# Nanobody variants against nucleoid-associated protein EDD63_11164

Target, EDD63_11164 from Erysipelotrichaceae: MDLNALMKQAQKMQKDMAKQENELKEKQYVSSVGGGVVEITMNGAFEVVSVFIKDEVLDQDNQGMIEELVQMAMNDVLKQATEEKEAAMASLTGGMKIPGM

Starting nanobody: QVQLQESGGGLVQAGGSLRLSCAASGRTDGIPGYGWYRQAPGKEREFVATIINGGATNYADSVKGRFTISRDNAKNTVYLQMNSLKPEDTAVYYCAANAGDHVAVMVDDEESYNYWGQGTQVTVSS

Co-folded model of the target and the binder:
Amino acid sequence: MDLNALMKQAQKMQKDMAKQENELKEKQYVSSVGGGVVEITMNGAFEVVSVFIKDEVLDQDNQGMIEELVQMAMNDVLKQATEEKEAAMASLTGGMKIPGM
Amino acid sequence: QVQLQESGGGLVQAGGSLRLSCAASGRTDGIPGYGWYRQAPGKEREFVATIINGGATNYADSVKGRFTISRDNAKNTVYLQMNSLKPEDTAVYYCAANAGDHVAVMVDDEESYNYWGQGTQVTVSS
């Protein structure tokens, strides 16, 4: 394999990795807790896209319940987005060992 | 238990429009979102669109700008408005729902959906 072929292969890999990273950031994850009382959506860039709370439970007597459900839903989407990022990175490298890693 | 029933499929000329409906029944008050999937003959089922309770929507690149997903909470019904139809849109269209409490799901991942309708055929002739 000559040097020009190696350079073209490296350039294609870099382009493919950048495309995959952008597609990963656009993935969306949703969690619903409390039978639909709280719903949180997060993307692969770890940005919260939306928070939904059922208006039927908006009462000061429910504040503790709502706070707990928000924490649960947030941790759910964060865990899933993190796991999918790790899985995508492993798939992209094809299981190859990278020096220094 | 959730049951999903699609309707509105049919035969249409290329460039035409159809509106699909998905009526949800049963215990629907725990479903965070609904989606539309489609399967052409000899192909794997593919993602088309999702809508979540908060109103956010997602679309496959192949349908962006042509298809619109919406819902009517009072009727427990999800719609897919399909405009500018192409022959490659020919498929059986399935309504799907992800019903999991305290479980995060990727909205465009078929394996995240627990409930499926029986499908409605859409055929686009050239």
């Amino acid at each position: 394999m000559d040097l020009n072929a190696l350079m073209k292969q490296a350039q294609k890999m870099q382009k493919d990795m950048a495309k995959q990273e952008n597609e990963l950031k656009e993935k969306q994850y949703v969690s619903s807790v409390g039978g639909g009382v709280v719903e949180i959506t997060m993307n692969g860039a770890f940005e919260v896209v939306s928070v939904f709370i059922k208006d039927e439970v908006l009462d000061q007597d429910n504040q503790g319940m709502i706070e707990e459900l928000v924490q649960m839903a947030m941790n759910d989407v964060l865990k899933q987005a993190t796991e999918e990022k790790e899985a995508a990175m492993a798939s992209l490298t094809g299981g190859m060992k990278i020096p220094g890693m | 238990q959730v049951q999903l029933q699609e309707s509105g499929g049919g035969l249409v000329q290329a460039g035409g429009s159809l509106r699909l409906s998905c009526a949800a029944s049963g215990r629907t008050d725990g479903i965070p979102g609904y989606g539309w999937y489609r399967q052409a003959p000899g192909k794997e089922r593919e993602f088309v669109a999702t809508i979540i309770n908060g109103g956010a929507t997602n679309y496959a690149d192949s349908v962006k700008g042509r298809f619109t997903i919406s819902r009517d909470n009072a009727k427990n019904t999800v719609y897919l408005q399909m405009n500018s139809l192409k022959p490659e849109d020919t498929a059986v269209y399935y309504c799907a729902a992800n019903a999991g409490d305290h479980v995060a799901v990727m909205v465009d991942d078929e394996e995240s959906y627990n409930y499926w309708g029986q499908g409605t055929q859409v055929t686009v002739s050239s």

The site centred on the target's strand from Lys27 to Val33 and the glycine loop that follows it. Neighbouring strands contributed Glu39, Thr41 and Val49 to Phe52, and a helix added Met72, Asp76 and Gln80. Numbering is sequential along each chain and follows no antibody scheme. Every structure and effect reported here was computed by a model, not measured.

## CDR3 along the target strand

Round 1 mutated the binder's methionine 106 to alanine, which ranked better and became the current lead. The starting nanobody had no reliable placement, whereas this one settled with Ala106 against target Tyr29. A methyl group probably fitted beside the ring more easily than a long side chain.

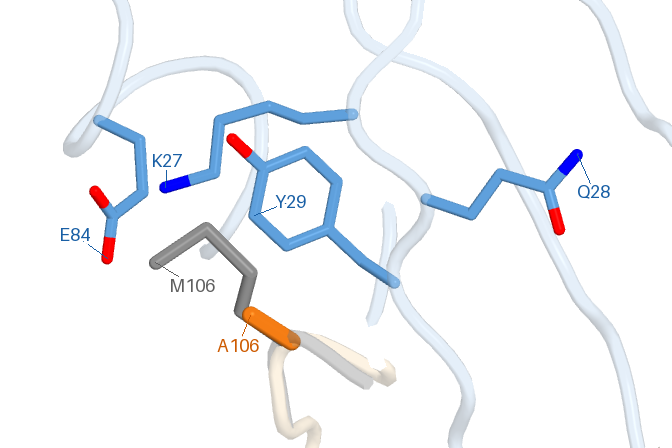
Methionine 106 to alanine, with the old side chain gray, the new one orange, and target Lys27, Gln28, Tyr29 and Glu84 blue. Here and below, any dashes link polar atoms that lie close in one sampled model; the text counts only contacts that most of the models share.

Round 2 combined proline 32 to glutamine, in CDR1, with alanine 106 to leucine, and ranked far worse. The binder's Pro32 had rested on target Val30, Ser32 and Glu39, but the variant could not be placed confidently. Renewed bulk at 106 was a plausible cause, though neither mutation was isolated.

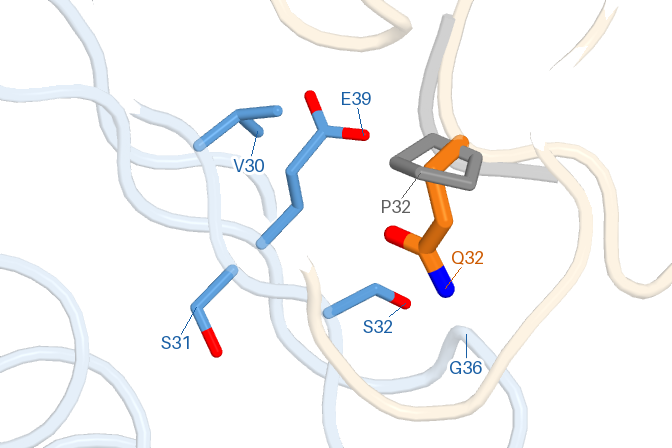
Proline 32 to glutamine, overlaid on the earlier pose beside target Val30, Ser32 and Glu39.

Alanine 106 to asparagine, in round 3, was expected to reduce affinity. Contact with target Tyr29 survived, but the binder's Asn53 lost contacts with target Glu39 and Phe52, and its Asp109 approached the like-charged target Glu84. The larger, polar residue may have shifted the whole nanobody.

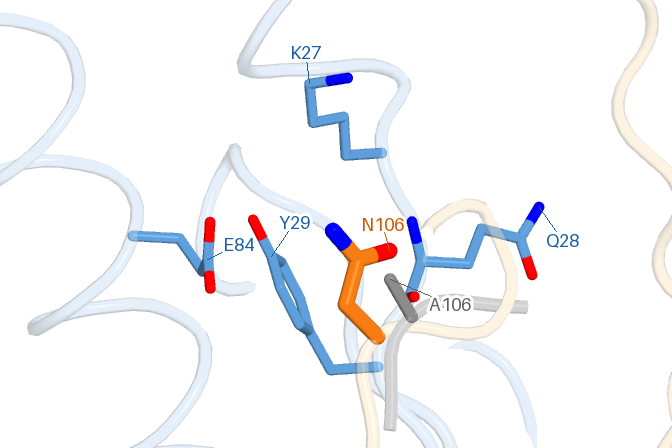
Alanine 106 to asparagine near target Tyr29 and Glu84.

In round 4, valine 107 to serine ranked far worse. Valine had paired its backbone with target Gln28 and packed against Gln28 and Val30; with serine, no dependable pose emerged. Serine has the same backbone groups, so the loss probably reflected valine's nonpolar surface and preference for strands.

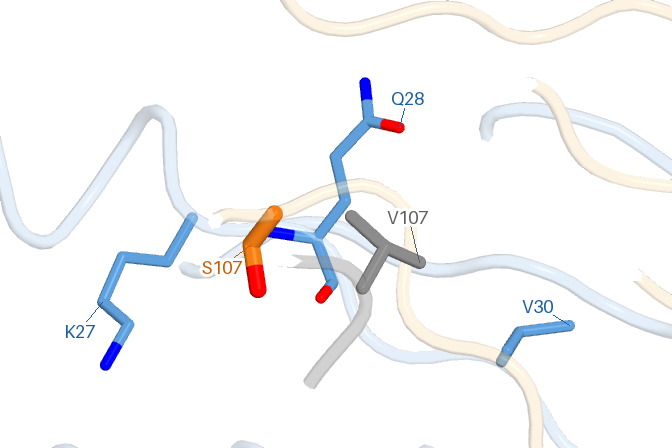
Valine 107 to serine, overlaid on the earlier pose beside target Gln28 and Val30.

## CDR2 on the sheet and CDR3 beside the helix

Round 5 changed asparagine 53 to aspartate and was expected to reduce affinity sharply. This CDR2 asparagine had hydrogen-bonded to target Glu39 and leaned on target Phe52, while the variant's placement was uncertain. Swapping a hydrogen-bond donor for a carboxylate likely set up repulsion with the glutamate.

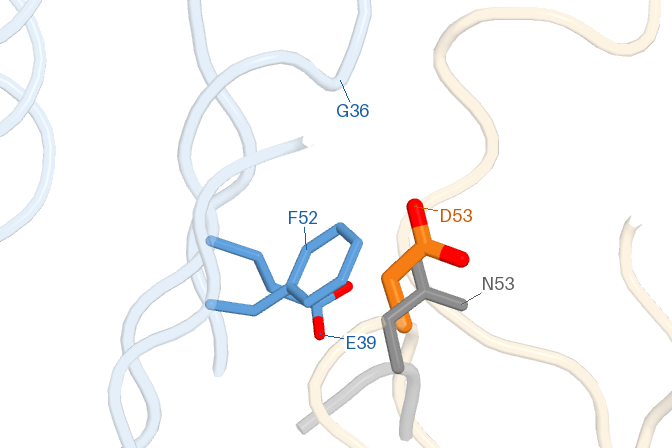
Asparagine 53 to aspartate near target Glu39 and Phe52.

Asparagine 53 to glycine together with glycine 54 to asparagine ranked far worse in round 6. Both original residues had made backbone hydrogen bonds to target Glu39, and their replacements gave no convincing pose. Removing the amide at 53, crowding the loop at 54, or both could have been responsible.

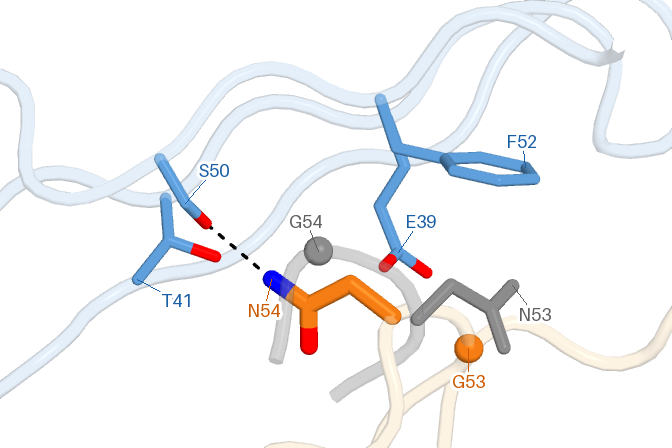
Asparagine 53 to glycine and glycine 54 to asparagine near target Glu39, Ser50 and Phe52.

Round 7, histidine 102 to phenylalanine in CDR3, ranked worse. Histidine had paired its backbone with target Ser32, touched target Val33 and Met72, and hydrogen-bonded to Asp76 on the helix. The variant lacked a trustworthy pose, suggesting that a wholly nonpolar ring suited this spot poorly.

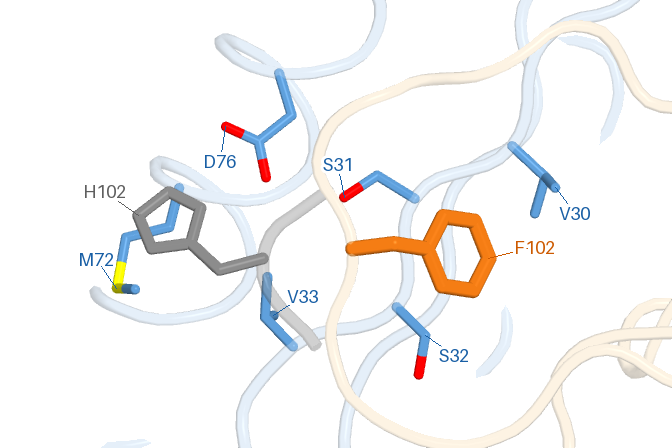
Histidine 102 to phenylalanine, overlaid on the earlier pose beside target Val33, Met72 and Asp76.

In round 8, isoleucine 52 to glutamine was expected to enhance affinity greatly, and it joined Ala106 in the current lead. The side chain's contact moved from target Thr41 to Val30. The binder's Ala56 now covered target Thr41 and Val49, and its Thr57 backbone bonded to target Gln28, although its Asp101 lost contacts with target Val33 to Gly35. Removing the branched side chain may have let CDR2 lie closer to the sheet.

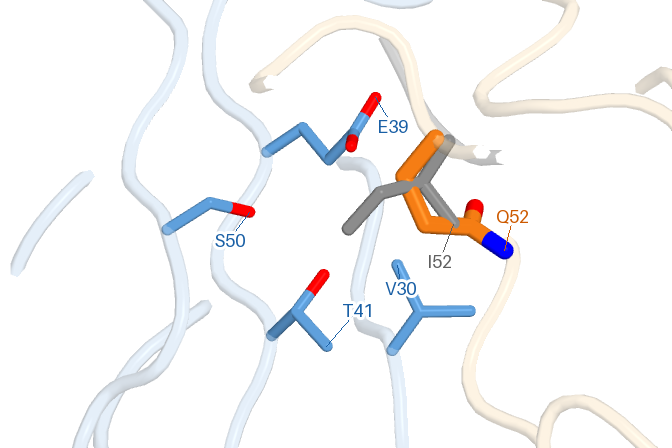
Isoleucine 52 to glutamine near target Val30, Glu39 and Thr41.

Glutamine 52 to tyrosine ranked worse in round 9. The ring kept contact with target Val30 and reached Glu39, but that glutamate lost its packing with the binder's Pro32 and a hydrogen bond from its Asn53. The binder's Ala56 also left target Val49, so tyrosine seemed to displace useful neighbours.

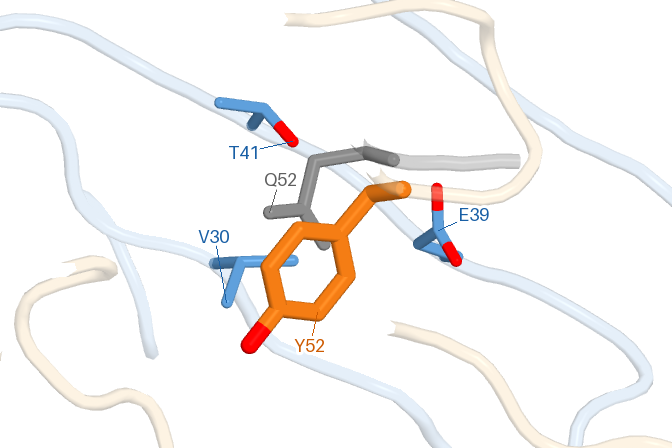
Glutamine 52 to tyrosine near target Val30, Glu39 and Thr41.

## Around target Ser32 and the glycine loop

Round 10 paired proline 32 to glutamate with valine 103 to phenylalanine and was expected to reduce affinity. The new glutamate hydrogen-bonded to target Ser32 but lacked proline's contact with target Glu39, perhaps through charge repulsion. Phenylalanine lost valine's backbone bond to target Ser32 and only grazed target Val30 and Asp76. Either change could have mattered.

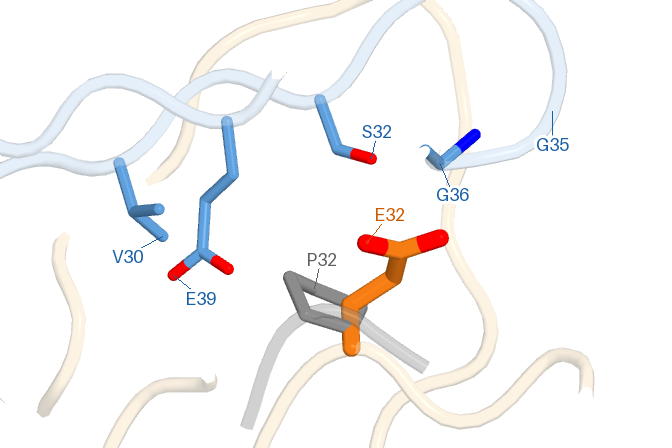
Proline 32 to glutamate near target Ser32 and Glu39.

Valine 103 to tyrosine ranked about the same in round 11 and was not kept. Tyrosine preserved the backbone bond to target Ser32 and added packing there. An aromatic ring was therefore tolerated, possibly because this position worked mainly through its backbone.

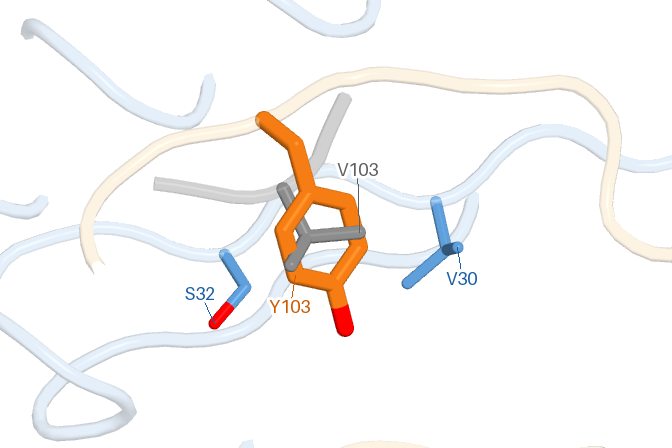
Valine 103 to tyrosine near target Val30 and Ser32.

Round 12, glycine 30 to histidine in CDR1, left expected affinity essentially unchanged, and the current lead stood. Glycine had only brushed target Gly35 and Gly36, whereas histidine hydrogen-bonded to the Gly35 backbone. Other contacts formed nearby, but the binder's Val107 lost its packing against target Tyr29, which may have offset them.

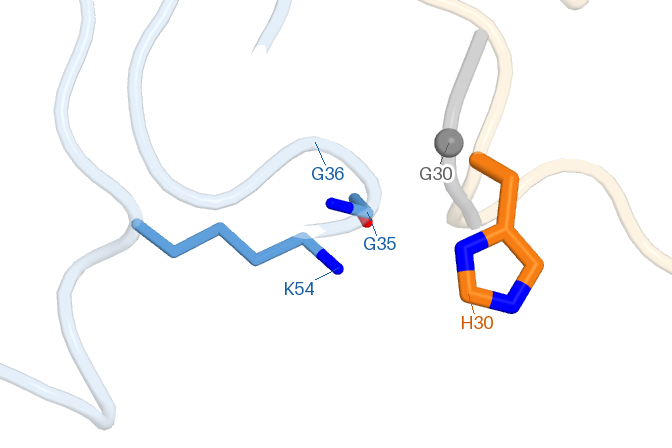
Glycine 30 to histidine near target Gly35, Gly36 and Lys54.

## The three loops across the site

In round 13, asparagine 53 to valine with glycine 54 to arginine ranked far worse. No reliable pose remained. Valine could not replace the amide's hydrogen bond to target Glu39, and arginine may have been too large where glycine had skimmed target Ser50 to Phe52. Their effects were not separated.

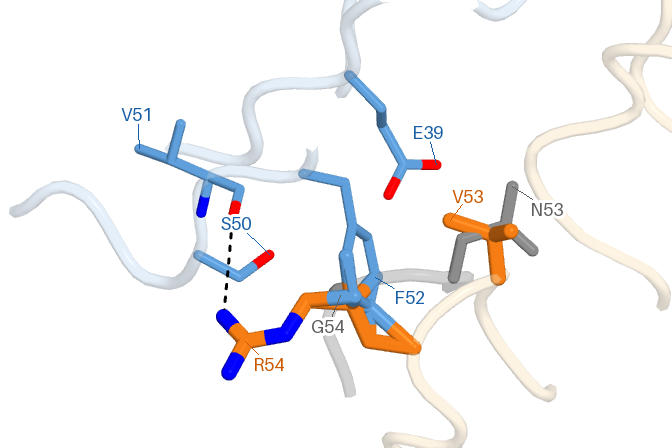
Asparagine 53 to valine and glycine 54 to arginine near target Glu39, Ser50, Val51 and Phe52.

Aspartate 101 to glutamate, in round 14, ranked level with the current lead and was set aside. Both residues bonded through their backbones to target Gly34 and Gly35. The longer side chain added a hydrogen bond to the Gly35 backbone without evident benefit.

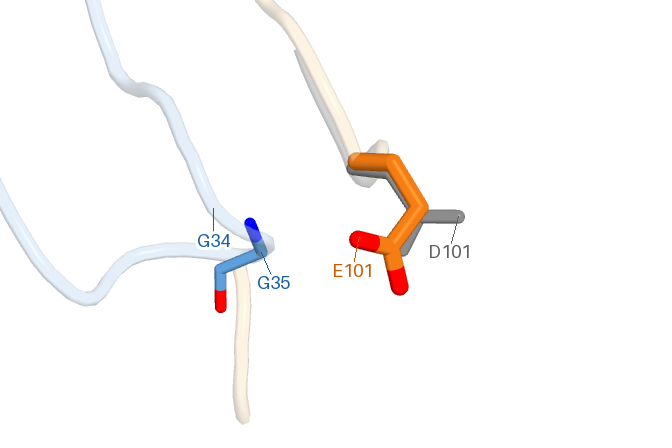
Aspartate 101 to glutamate near target Gly34 and Gly35.

Round 15 made two mutations, alanine 106 to aspartate and valine 107 to isoleucine, which together were expected to reduce affinity greatly. Aspartate stayed on target Tyr29 and formed a salt bridge with target Lys27, but also sat near the target's negative Glu84. Isoleucine kept valine's contacts except with Tyr29, and the binder's Thr57 lost its bond to target Gln28. Added bulk or repulsion may have outweighed the salt bridge.

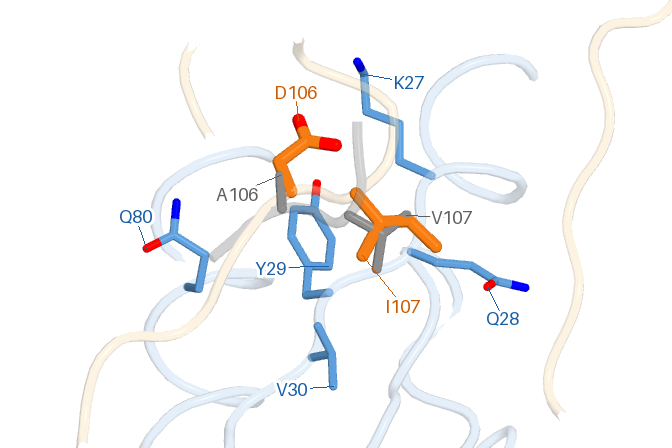
Alanine 106 to aspartate and valine 107 to isoleucine near target Lys27, Gln28, Tyr29 and Val30.

Proline 32 to phenylalanine with histidine 102 to asparagine ranked better in round 16, and both were kept. Phenylalanine retained proline's contacts with target Ser32 and Glu39 and extended to the nonpolar Val30. Asparagine gave up histidine's contacts with target Val33 and Asp76 but regained a backbone bond to target Ser32. The binder's Asp101 also added hydrogen bonds to the glycine loop. Broader packing, closer strand pairing or both may have helped.

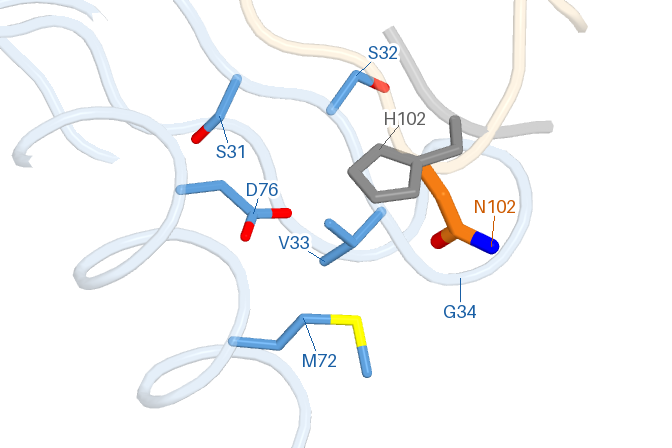
Histidine 102 to asparagine near target Ser32, Val33 and Asp76.

## The whole interface

The best design carried Phe32, Gln52, Asn102 and Ala106. It ranked far better than the start, and its predicted interface was moderately confident.

Its sequence: QVQLQESGGGLVQAGGSLRLSCAASGRTDGIFGYGWYRQAPGKEREFVATIQNGGATNYADSVKGRFTISRDNAKNTVYLQMNSLKPEDTAVYYCAANAGDNVAVAVDDEESYNYWGQGTQVTVSS

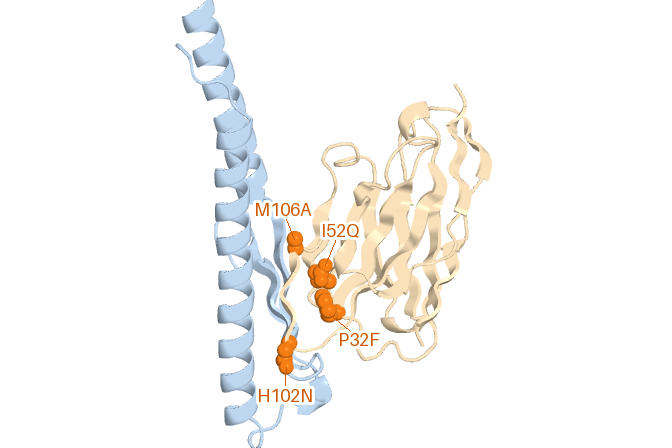
The final complex, with the target pale blue, the binder pale orange and side chains that differ from the start as orange spheres.

The predictions favored a CDR3 running alongside the target's strand, with the backbones of binder residues 102 and 103 bonded to target Ser32, 105 to Val30, and 107 to Gln28. They preferred a small alanine at 106 against target Tyr29, a nonpolar valine at 107 and a polar residue at 102. Phenylalanine at binder position 32 was favored in combination with Asn102. Modelled salt bridges joined binder Asp108 to target Lys27 and binder Lys64 to target Glu26, though neither was tested by mutation.

In CDR2, the predictions favored flexible glutamine at 52 over isoleucine or tyrosine, and an intact Asn53 and Gly54 pair beside target Glu39. They disfavored a negative charge at 53, larger side chains at 106, serine at 107 and phenylalanine at 102. Extra contacts from binder positions 30, 101 and 103 brought no expected gain in affinity.